# Fitting an antibody to an acidic face of a HicB antitoxin

How does an antibody grip a surface that mixes carboxylates with a tryptophan and stretches of accessible backbone? Each calls for different chemistry, and burying a charge without a partner is costly. That was the problem posed by this site on a type II toxin-antitoxin HicB family antitoxin from an unclassified Boseongicola.

The target, possibly one domain of the protein: MPDSFGYPAEITLDEDGRHVVTIPDFGWGATDGATLAEALAEARDLLRELIAGAMREARSLPDPSAPSGQQVLVVPPVQIALKAAFYEAFAGQACRGAASLASSASLRAKCGPC

The starting antibody Fv: VH: QVQLKESGPGLVAPSQSLSITCTVSGFSLNSDGVNWVRQPPGKGLEWLGMIFKGGGTFYNSALKSRLSISKDNSKSQVFLKMNSLHTDDTARYYCARQLNGFRLYWGQGTTLTVSS VL: DIQMTQSPASLSASVGETVTITCRASGNIKGGLAWYQQKQGKSPQLLVYYSDILEDGVPSRFSGSGSGTQYSLKINSLQPEDFGSYYCQHGYYLTSTFGGGTKLEIK

Structure prediction before any mutation:
């Protein structure tokens, strides 16, 4: 089963009742919304940006924590989740002797170099 | 080209209120947040607060009761207001653009002196 | 809630030396830390973000490292233009805190 790349998010109200969202496993990044529904939509986009940024910088993605307290699990758009799954599999495959597998060139072609 | 320019009163009496305007260009306040930071003469940087693209605000907890940050997206302006000024509030005040990855890009700052 | 302890508060060094400045967070900030340089009379300038990524245009003699609660900025082969003040900043949660600063002076 592919990893969905879901991460727990913290949602905090500011003094005007706006919902501000952080994704602590990434160590930075925040966004907001006027309603909870809008804040969660912005959180999906924030997570997309954090994952894309990590991959652009050739960094490991953080391991997702389990949600705790009032944290909410946020799942990124499917396109970035697929790219992230490929990104992690490619890094592992390249290290473990891809030259010995007959289908390795085919896998590289389908996945692309980055 | 991205620029942030702070403008304020320069000199204010104790117990009065401060209002500083940050005028931005080269980016949209609908896309990026803005932070406020101050630096007393000869001292370090002190984070005051921030406003997000959607208008959400958070403040330094020690100063929260005296601070208000607001913005007008159509004028490309962010406003810092601070009440009940003390002489200890004398500082250079900066606004800074926040990009993803928590990268701050700073204006020149404007000096506030709180004195009789 | 997260406090940043930056050390040393001041440091004297000669051109050509290598120096290290550290910041300790009171809780795990998971790499959500930036380093800024501030020259006398100027605004702070970003050097390093996400603990170890060099901002474009920053000389490679600067490097950041660390994880969890413990972070460092290293400056190899100091140049005359490197003297000034340095600050770490966490941006992990909704609030942010700067370290107390390090004044790097020419010996």
């Amino acid at each position: 089963m592919p990893d969905s790349f879901g991460y727990p998010a913290e949602i905090t109200l500011d003094e005007d009742g706006r919902h501000v969202v952080t994704i602590p496993d990434f160590g930075w990044g925040a966004t907001d919304g006027a309603t909870l529904a809008e804040a969660l939509a912005e959180a999906r986009d924030l997570l997309r940006e954090l994952i894309a940024g990590a991959m652009r910088e050739a960094r490991s993605l953080p391991d997702p924590s389990a949600p705790s307290g009032q944290q909410v699990l946020v799942v990124p758009p499917v396109q970035i989740a697929l790219k992230a799954a490929f990104y992690e599999a490619f890094a592992g495959q390249a290290c473990r002797g891809a030259a010995s597998l007959a289908s390795s060139a085919s896998l590289r072609a389908k996945c692309g170099p980055c | 080209q991205v620029q942030l320019k702070e403008s304020g009163p320069g000199l204010v009496a104790p117990s009065q209120s401060l209002s500083i305007t940050c005028t931005v260009s080269g980016f949209s306040l609908n896309s990026d947040g803005v932070n406020w930071v101050r630096q007393p003469p000869g001292k370090g940087l002190e984070w005051l607060g921030m406003i997000f693209k959607g208008g959400g605000t958070f403040y330094n907890s020690a100063l929260k009761s005296r601070l208000s940050i607001s913005k007008d997206n159509s004028k490309s302006q962010v406003f810092l207001k601070m009440n009940s000024l003390h002489t200890d509030d004398t500082a250079r005040y900066y606004c800074a653009r926040q990009l993803n990855g928590f990268r701050l890009y700073w204006g020149q700052g404007t000096t506030l002196t709180v004195s009789s | 809630d997260i406090q940043m302890t930056q050390s040393p508060a001041s440091l004297s060094a000669s051109v050509g030396e290598t120096v290290t400045i550290t910041c300790r967070a009171s809780g795990n900030i998971k790499g959500g830390l930036a380093w800024y340089q501030q020259k006398q009379g100027k605004s702070p300038q970003l050097l390093v973000y996400y603990s170890d990524i060099l901002e474009d245009g920053v000389p490679s003699r600067f490097s950041g490292s660390g994880s969890g609660t413990q972070y460092s900025l290293k400056i190899n082969s100091l140049q005359p233009e490197d003297f000034g003040s340095y600050y770490c900043q966490h941006g992990y949660y909704l609030t942010s805190t700067f370290g107390g600063g390090t004044k790097l002076e020419i010996k």

All structures and binding outcomes here were computed, and none came from an assay. Antibody residues are marked HC (heavy chain) or LC (light chain) and numbered sequentially along each chain; unmarked residues belong to the target. Each mutant was built on and compared with the reference, the best design up to that point.

## HC G54R + LC Y49R

HC Gly54, in CDR-H2, hydrogen-bonded to Asp32 through its backbone, while framework residue LC Tyr49 grazed Trp28 and Glu57. Engineered into the starting design, the pair tightened predicted binding and became the reference.

HC Arg54 lay against Asp32 and Gly33 and formed salt bridges with Glu38 and Glu42. LC Arg49 paired with Glu57. Complementing these helical glutamates plausibly helped, though either arginine could have been responsible.

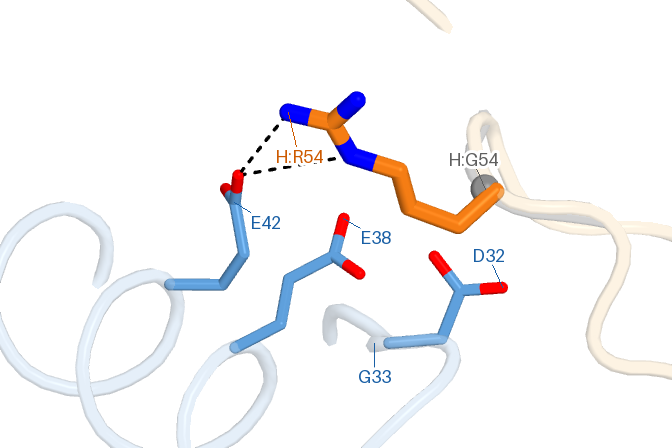
HC G54R beside target Asp32, Gly33, Glu38 and Glu42, with the old side chain gray, the new one orange and target residues blue. Throughout, dashed lines are the polar contacts of just the one model drawn; the text counts only contacts that most of the models share.

## HC G101F + LC Q89Y

HC Gly101, in CDR-H3, had no lasting target contact, and LC Gln89, in CDR-L3, rested on Trp28. Scoring this mutant suggested better binding, and both substitutions were carried forward.

HC Phe101 reached Trp28, Gly29, Leu46, Glu49 and Leu50. LC Tyr89 made no persistent contact, but LC Tyr92 gained a backbone hydrogen bond with Gly29. Covering a largely nonpolar patch may have helped, although neither substitution was tested alone.

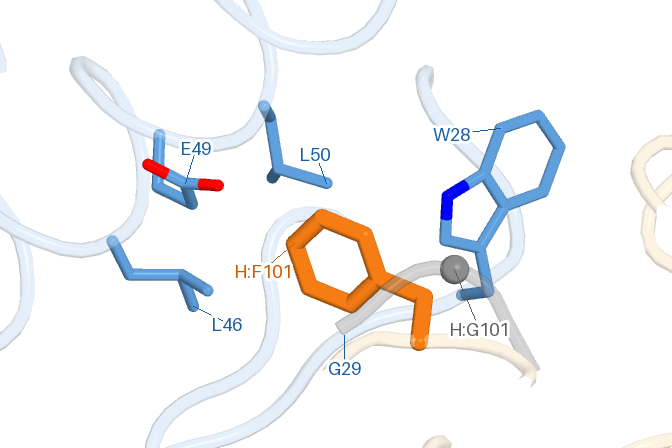
HC G101F with target Trp28, Gly29, Leu46, Glu49 and Leu50.

## LC G32N + LC Y93K

LC Gly32, in CDR-L1, brushed Trp28, and LC Tyr93, in CDR-L3, lay against Thr22, Gly27 and Trp28. With these substitutions, predicted affinity fell, and the reference stood.

LC Asn32 met Gly27 and Trp28, while LC Lys93 made only a backbone hydrogen bond with Gly27. LC Lys30 lost its bonds to the backbone of Pro24 and Asp25. Losing the aromatic ring or crowding the glycine's space could explain the decline.

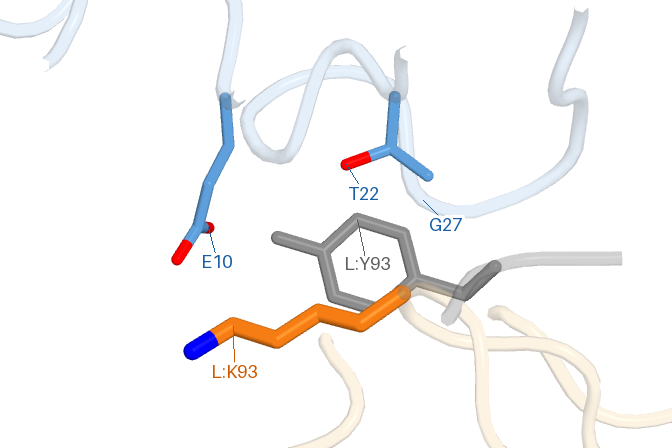
LC Y93K with target Glu10, Thr22 and Gly27, the old binder overlaid on the new pose.

## HC F52L

HC Phe52, in CDR-H2, covered the strand residues Val20, Ala30, Thr31 and Asp32. Introduced into the reference, leucine roughly preserved predicted binding and was not adopted.

It only skimmed Thr31 and Asp32, and HC Lys53 lost its salt bridge with Glu42. New interactions, from HC Thr57 to Arg18 and HC Lys64 to Asp16, may have compensated.

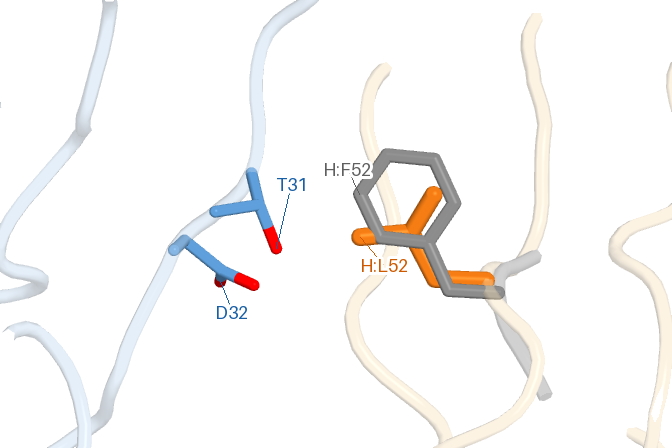
HC F52L with target Thr31 and Asp32, the old binder overlaid on the new pose.

## HC F102K + LC R49T

HC Phe102, in CDR-H3, sat against Trp28, and LC Arg49 paired with Glu57. Modelling suggested far poorer binding, so the pair was dropped.

HC Lys102 still touched Trp28, but LC Thr49 hardly reached Glu57, which paired with HC Arg103 instead. The antibody shifted, and CDR-H2 lost contacts with Asp32 and Glu42. Both removing the arginine and placing a charge against the indole were plausible causes.

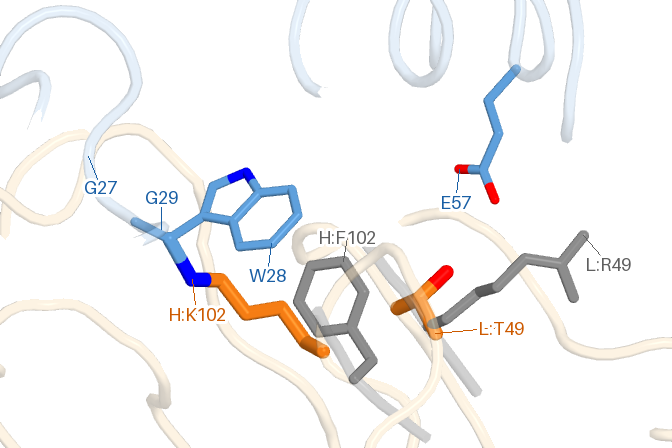
HC F102K + LC R49T with target Gly27, Trp28, Gly29 and Glu57.

## HC F52R + LC G32M

HC Phe52 spanned Val20 and Ala30 through Asp32, while LC Gly32 lightly touched Trp28. With this pair, computed affinity fell steeply, leaving the reference unchanged.

HC Arg52 traded that packing for a hydrogen bond to the Ala30 backbone, and LC Met32 pressed on Trp28. The pose moved, again costing CDR-H2 contacts with Asp32 and Glu42. Arginine may have suited this partly nonpolar strand surface poorly, or methionine may have needed too much room.

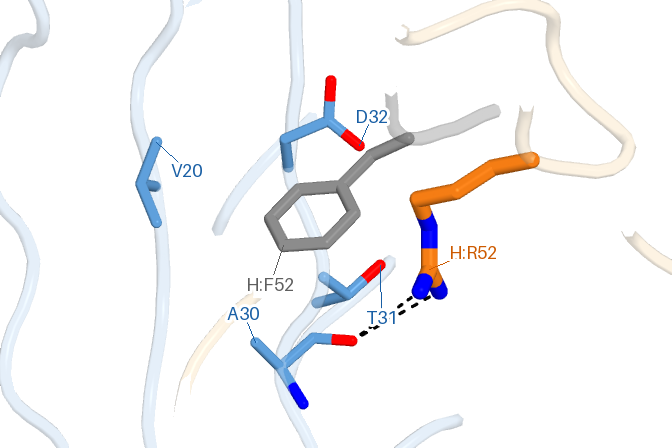
HC F52R with target Val20, Ala30, Thr31 and Asp32.

## HC G56A

HC Gly56, in CDR-H2, made a backbone hydrogen bond to Asp32. Built into the reference, alanine tightened predicted binding and was kept.

The hydrogen bond survived, and the new methyl group nestled against Arg18 and Asp32. It probably filled a small gap, and may also have stiffened a glycine-rich loop. The gain came despite HC Arg54 losing its salt bridge with Glu42.

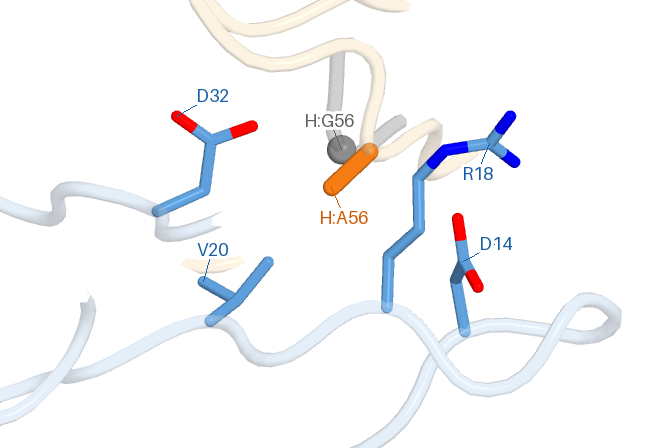
HC G56A with target Asp14, Arg18, Val20 and Asp32.

## HC R54N + LC Y50S

HC Arg54 engaged Asp32, Gly33 and Glu38. LC Tyr50, in CDR-L2, lay against Trp28, Glu57 and Arg59 and also hydrogen-bonded to the last. Scoring suggested much poorer binding, and the mutant was set aside.

No reliable binding arrangement emerged, so there were no new contacts to interpret. Shrinking two well-connected side chains at separate parts of the interface may have removed too much support.

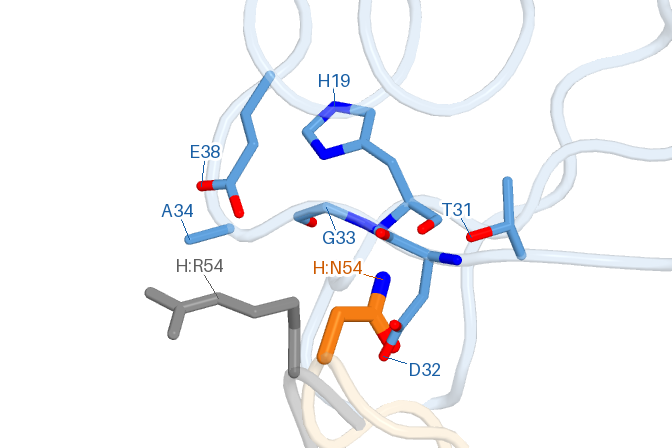
HC R54N with target His19, Thr31, Asp32, Gly33, Ala34 and Glu38, the mutant overlaid on the earlier design's pose.

## HC F52L + HC N100D

HC Phe52 still covered Val20 and Ala30 through Asp32, whereas HC Asn100, in CDR-H3, had no stable contact. With both replaced, predicted affinity fell, and neither substitution was retained.

HC Leu52 touched Thr31 and Asp32, HC Asp100 stayed off the target, and neighbouring contacts with Asp14 and Val20 disappeared. Because leucine alone had been tolerated, suspicion fell on the extra negative charge near an acidic target. That earlier test, however, lacked HC Ala56.

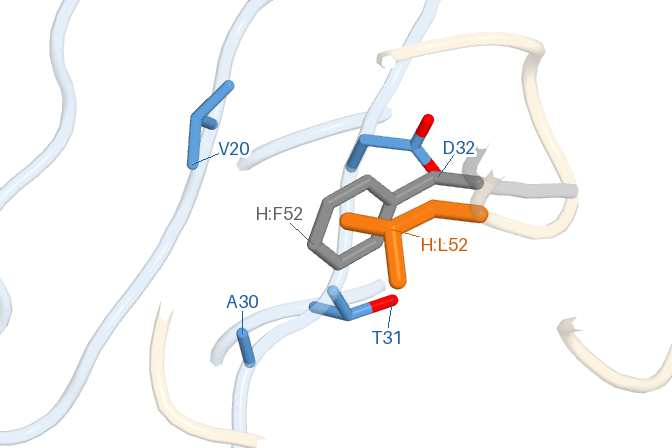
HC F52L with target Val20, Ala30, Thr31 and Asp32.

## LC I53L + LC G91T

LC Ile53, in CDR-L2, leaned on Glu57, and LC Gly91, in CDR-L3, grazed Trp28. Added to the reference, the pair loosened predicted binding and was discarded.

Both new residues kept much the same contacts. However, LC Tyr92 lost its packing on Gly29, and LC Tyr93 left Gly27 and Trp28 for Pro24. The branched threonine may have disturbed its loop.

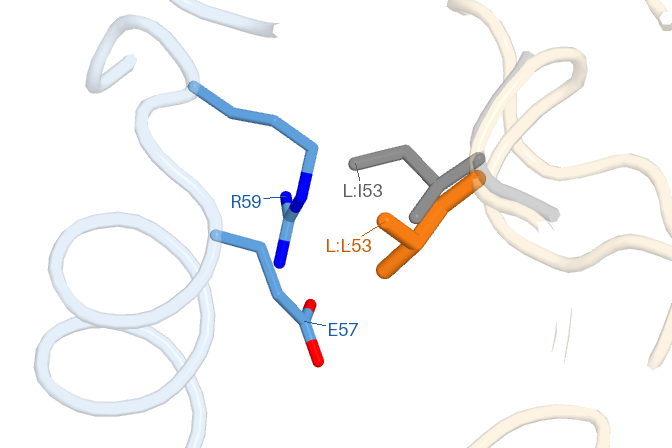
LC I53L with target Glu57 and Arg59.

## LC I29R + LC G31R

In CDR-L1, LC Ile29 lightly touched Gly27 and Trp28, and LC Gly31 skirted Trp28 and Arg59. Modelling suggested far poorer binding, so the reference stayed.

The antibody took a different pose, with LC Arg29 making no lasting contact and LC Arg31 reaching Thr31 and pairing with Asp32. Two bulky cations probably did not fit the original arrangement, despite the site's overall acidity.

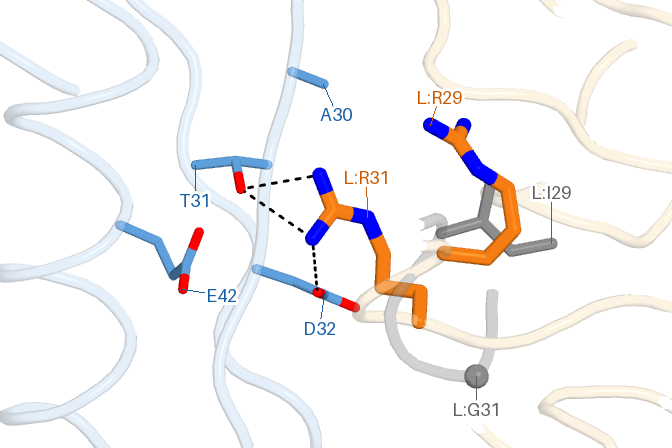
LC I29R + LC G31R with target Ala30, Thr31, Asp32 and Glu42, the old binder overlaid on the new pose.

## HC F58V + HC F101E

HC Phe58, in CDR-H2, contacted Thr12, Asp14 and Val20, and HC Phe101 contacted Trp28, Glu49 and Leu50. With these substitutions, predicted affinity rose, giving a new reference.

HC Val58 only brushed Val20. HC Glu101 stayed against Trp28 and formed a salt bridge with Arg59, which LC Asp52 relinquished. Salt bridges to Glu42 and Asp25 returned, but like charges also met: HC Glu101 near Glu57, and LC Arg49 near Arg59. These mixed changes did not clearly explain the gain.

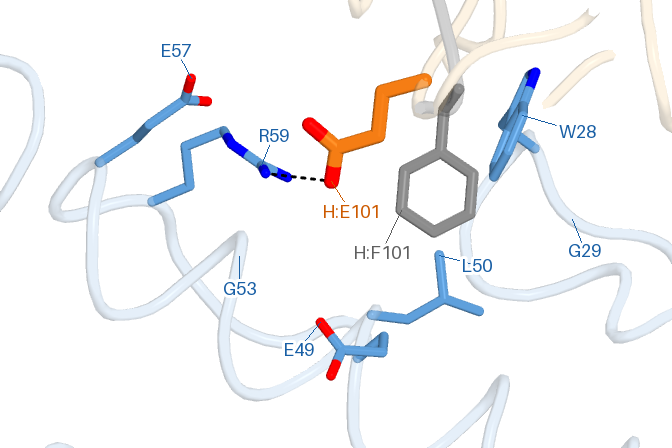
HC F101E with target Trp28, Gly29, Glu49, Leu50, Gly53, Glu57 and Arg59.

## HC E101G + HC F102G

Both old residues rested on Trp28, and HC Glu101 also paired with Arg59 near Glu57. Engineered into the reference, the glycines left predicted binding about the same and were not kept.

They scarcely touched Trp28, but LC Tyr89 now packed against it. That contact, plus relief from repulsion by Glu57, may have offset the losses. Neither CDR-H3 side chain appeared essential.

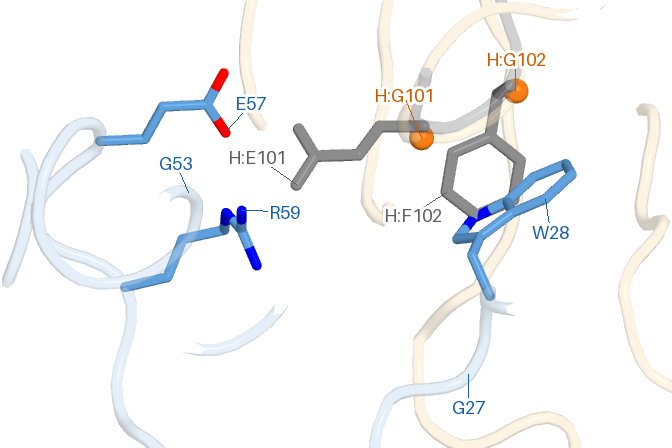
HC E101G + HC F102G with target Gly27, Trp28, Gly53, Glu57 and Arg59.

## LC K30S + LC I53Y

LC Lys30, in CDR-L1, formed a salt bridge with Asp25, and LC Ile53 now touched Arg59. Scoring suggested essentially unchanged binding, and the reference remained.

LC Ser30 merely grazed Gly27, LC Tyr53 spread over Glu57 and Arg59, and LC Tyr50 lost contact with Trp28. Either the salt bridge was worth little or the added ring balanced its loss.

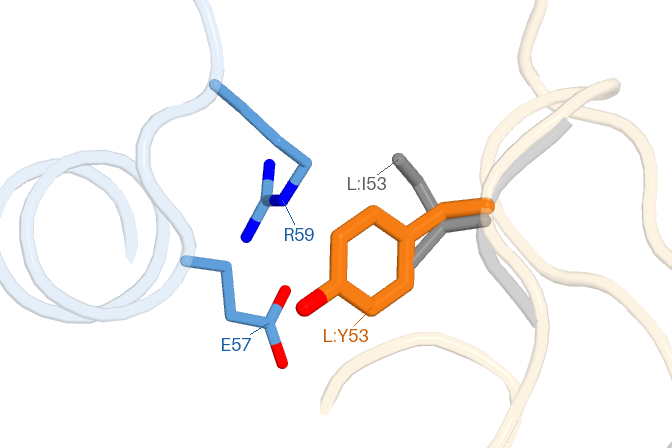
LC I53Y with target Glu57 and Arg59.

## HC R54G

HC Arg54 contacted Asp32 and Gly33, paired with Glu38 and Glu42, and made backbone hydrogen bonds to Arg18 and Asp32. With glycine restored, predicted affinity stayed about where it was, and the reference kept its arginine.

Only the backbone bonds remained, so the salt bridges apparently added little, perhaps because water competed for those charges. This pointed toward LC Y49R for the first gain and LC Y50S for the collapse seen alongside HC R54N, though neither was isolated.

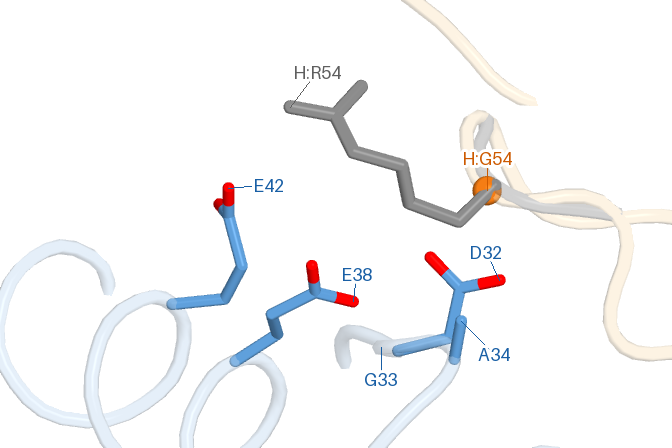
HC R54G with target Asp32, Gly33, Ala34, Glu38 and Glu42.

## What the predictions favored

The best design was the reference established by HC F58V + HC F101E: VH: QVQLKESGPGLVAPSQSLSITCTVSGFSLNSDGVNWVRQPPGKGLEWLGMIFKRGATVYNSALKSRLSISKDNSKSQVFLKMNSLHTDDTARYYCARQLNEFRLYWGQGTTLTVSS VL: DIQMTQSPASLSASVGETVTITCRASGNIKGGLAWYQQKQGKSPQLLVRYSDILEDGVPSRFSGSGSGTQYSLKINSLQPEDFGSYYCYHGYYLTSTFGGGTKLEIK

Relative to the start, it carried HC G54R + G56A + F58V + G101E and LC Y49R + Q89Y. It was predicted to bind far better, with a confidently modelled interface.

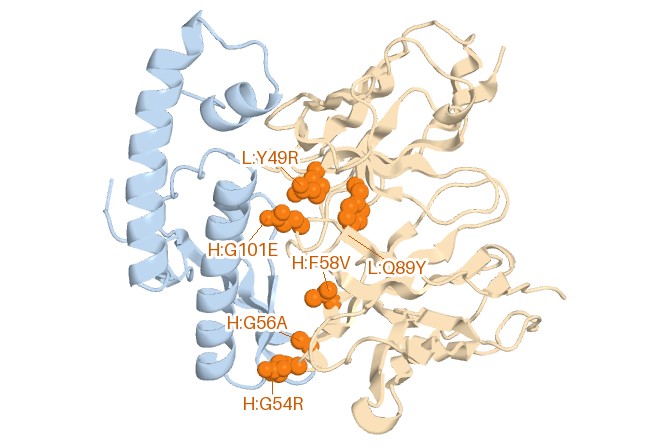
The final complex, with the target pale blue, the binder pale orange and side chains differing from the start shown as orange spheres.

On one side, the predictions favored a CDR-H2 backbone, at HC 54 to 57, hydrogen-bonded to Asp32, Arg18 and Asp14. Alanine at HC 56 was the only substitution to give a gain by itself. HC 52 suited a hydrophobic residue, with phenylalanine the safer choice.

On the other side, they favored light-chain tyrosines: LC Tyr50 against Trp28 and Arg59, LC Tyr92 along Gly29 and Ala30, and LC Tyr93 by Pro24. A cation at LC 49 facing Glu57 also appeared useful, though this rested on paired substitutions. HC 54, 101 and 102 tolerated even glycine.

The predictions argued against enlarging the glycines near Trp28 at LC 31, 32 and 91, since every mutant that did so lost ground, always with a second substitution. They also discouraged adding charge indiscriminately, as in mutants with arginine in CDR-L1 or at HC 52, lysine at HC 102 or aspartate at HC 100. Even on this acidic face, a close fit seemed to matter more than extra salt bridges.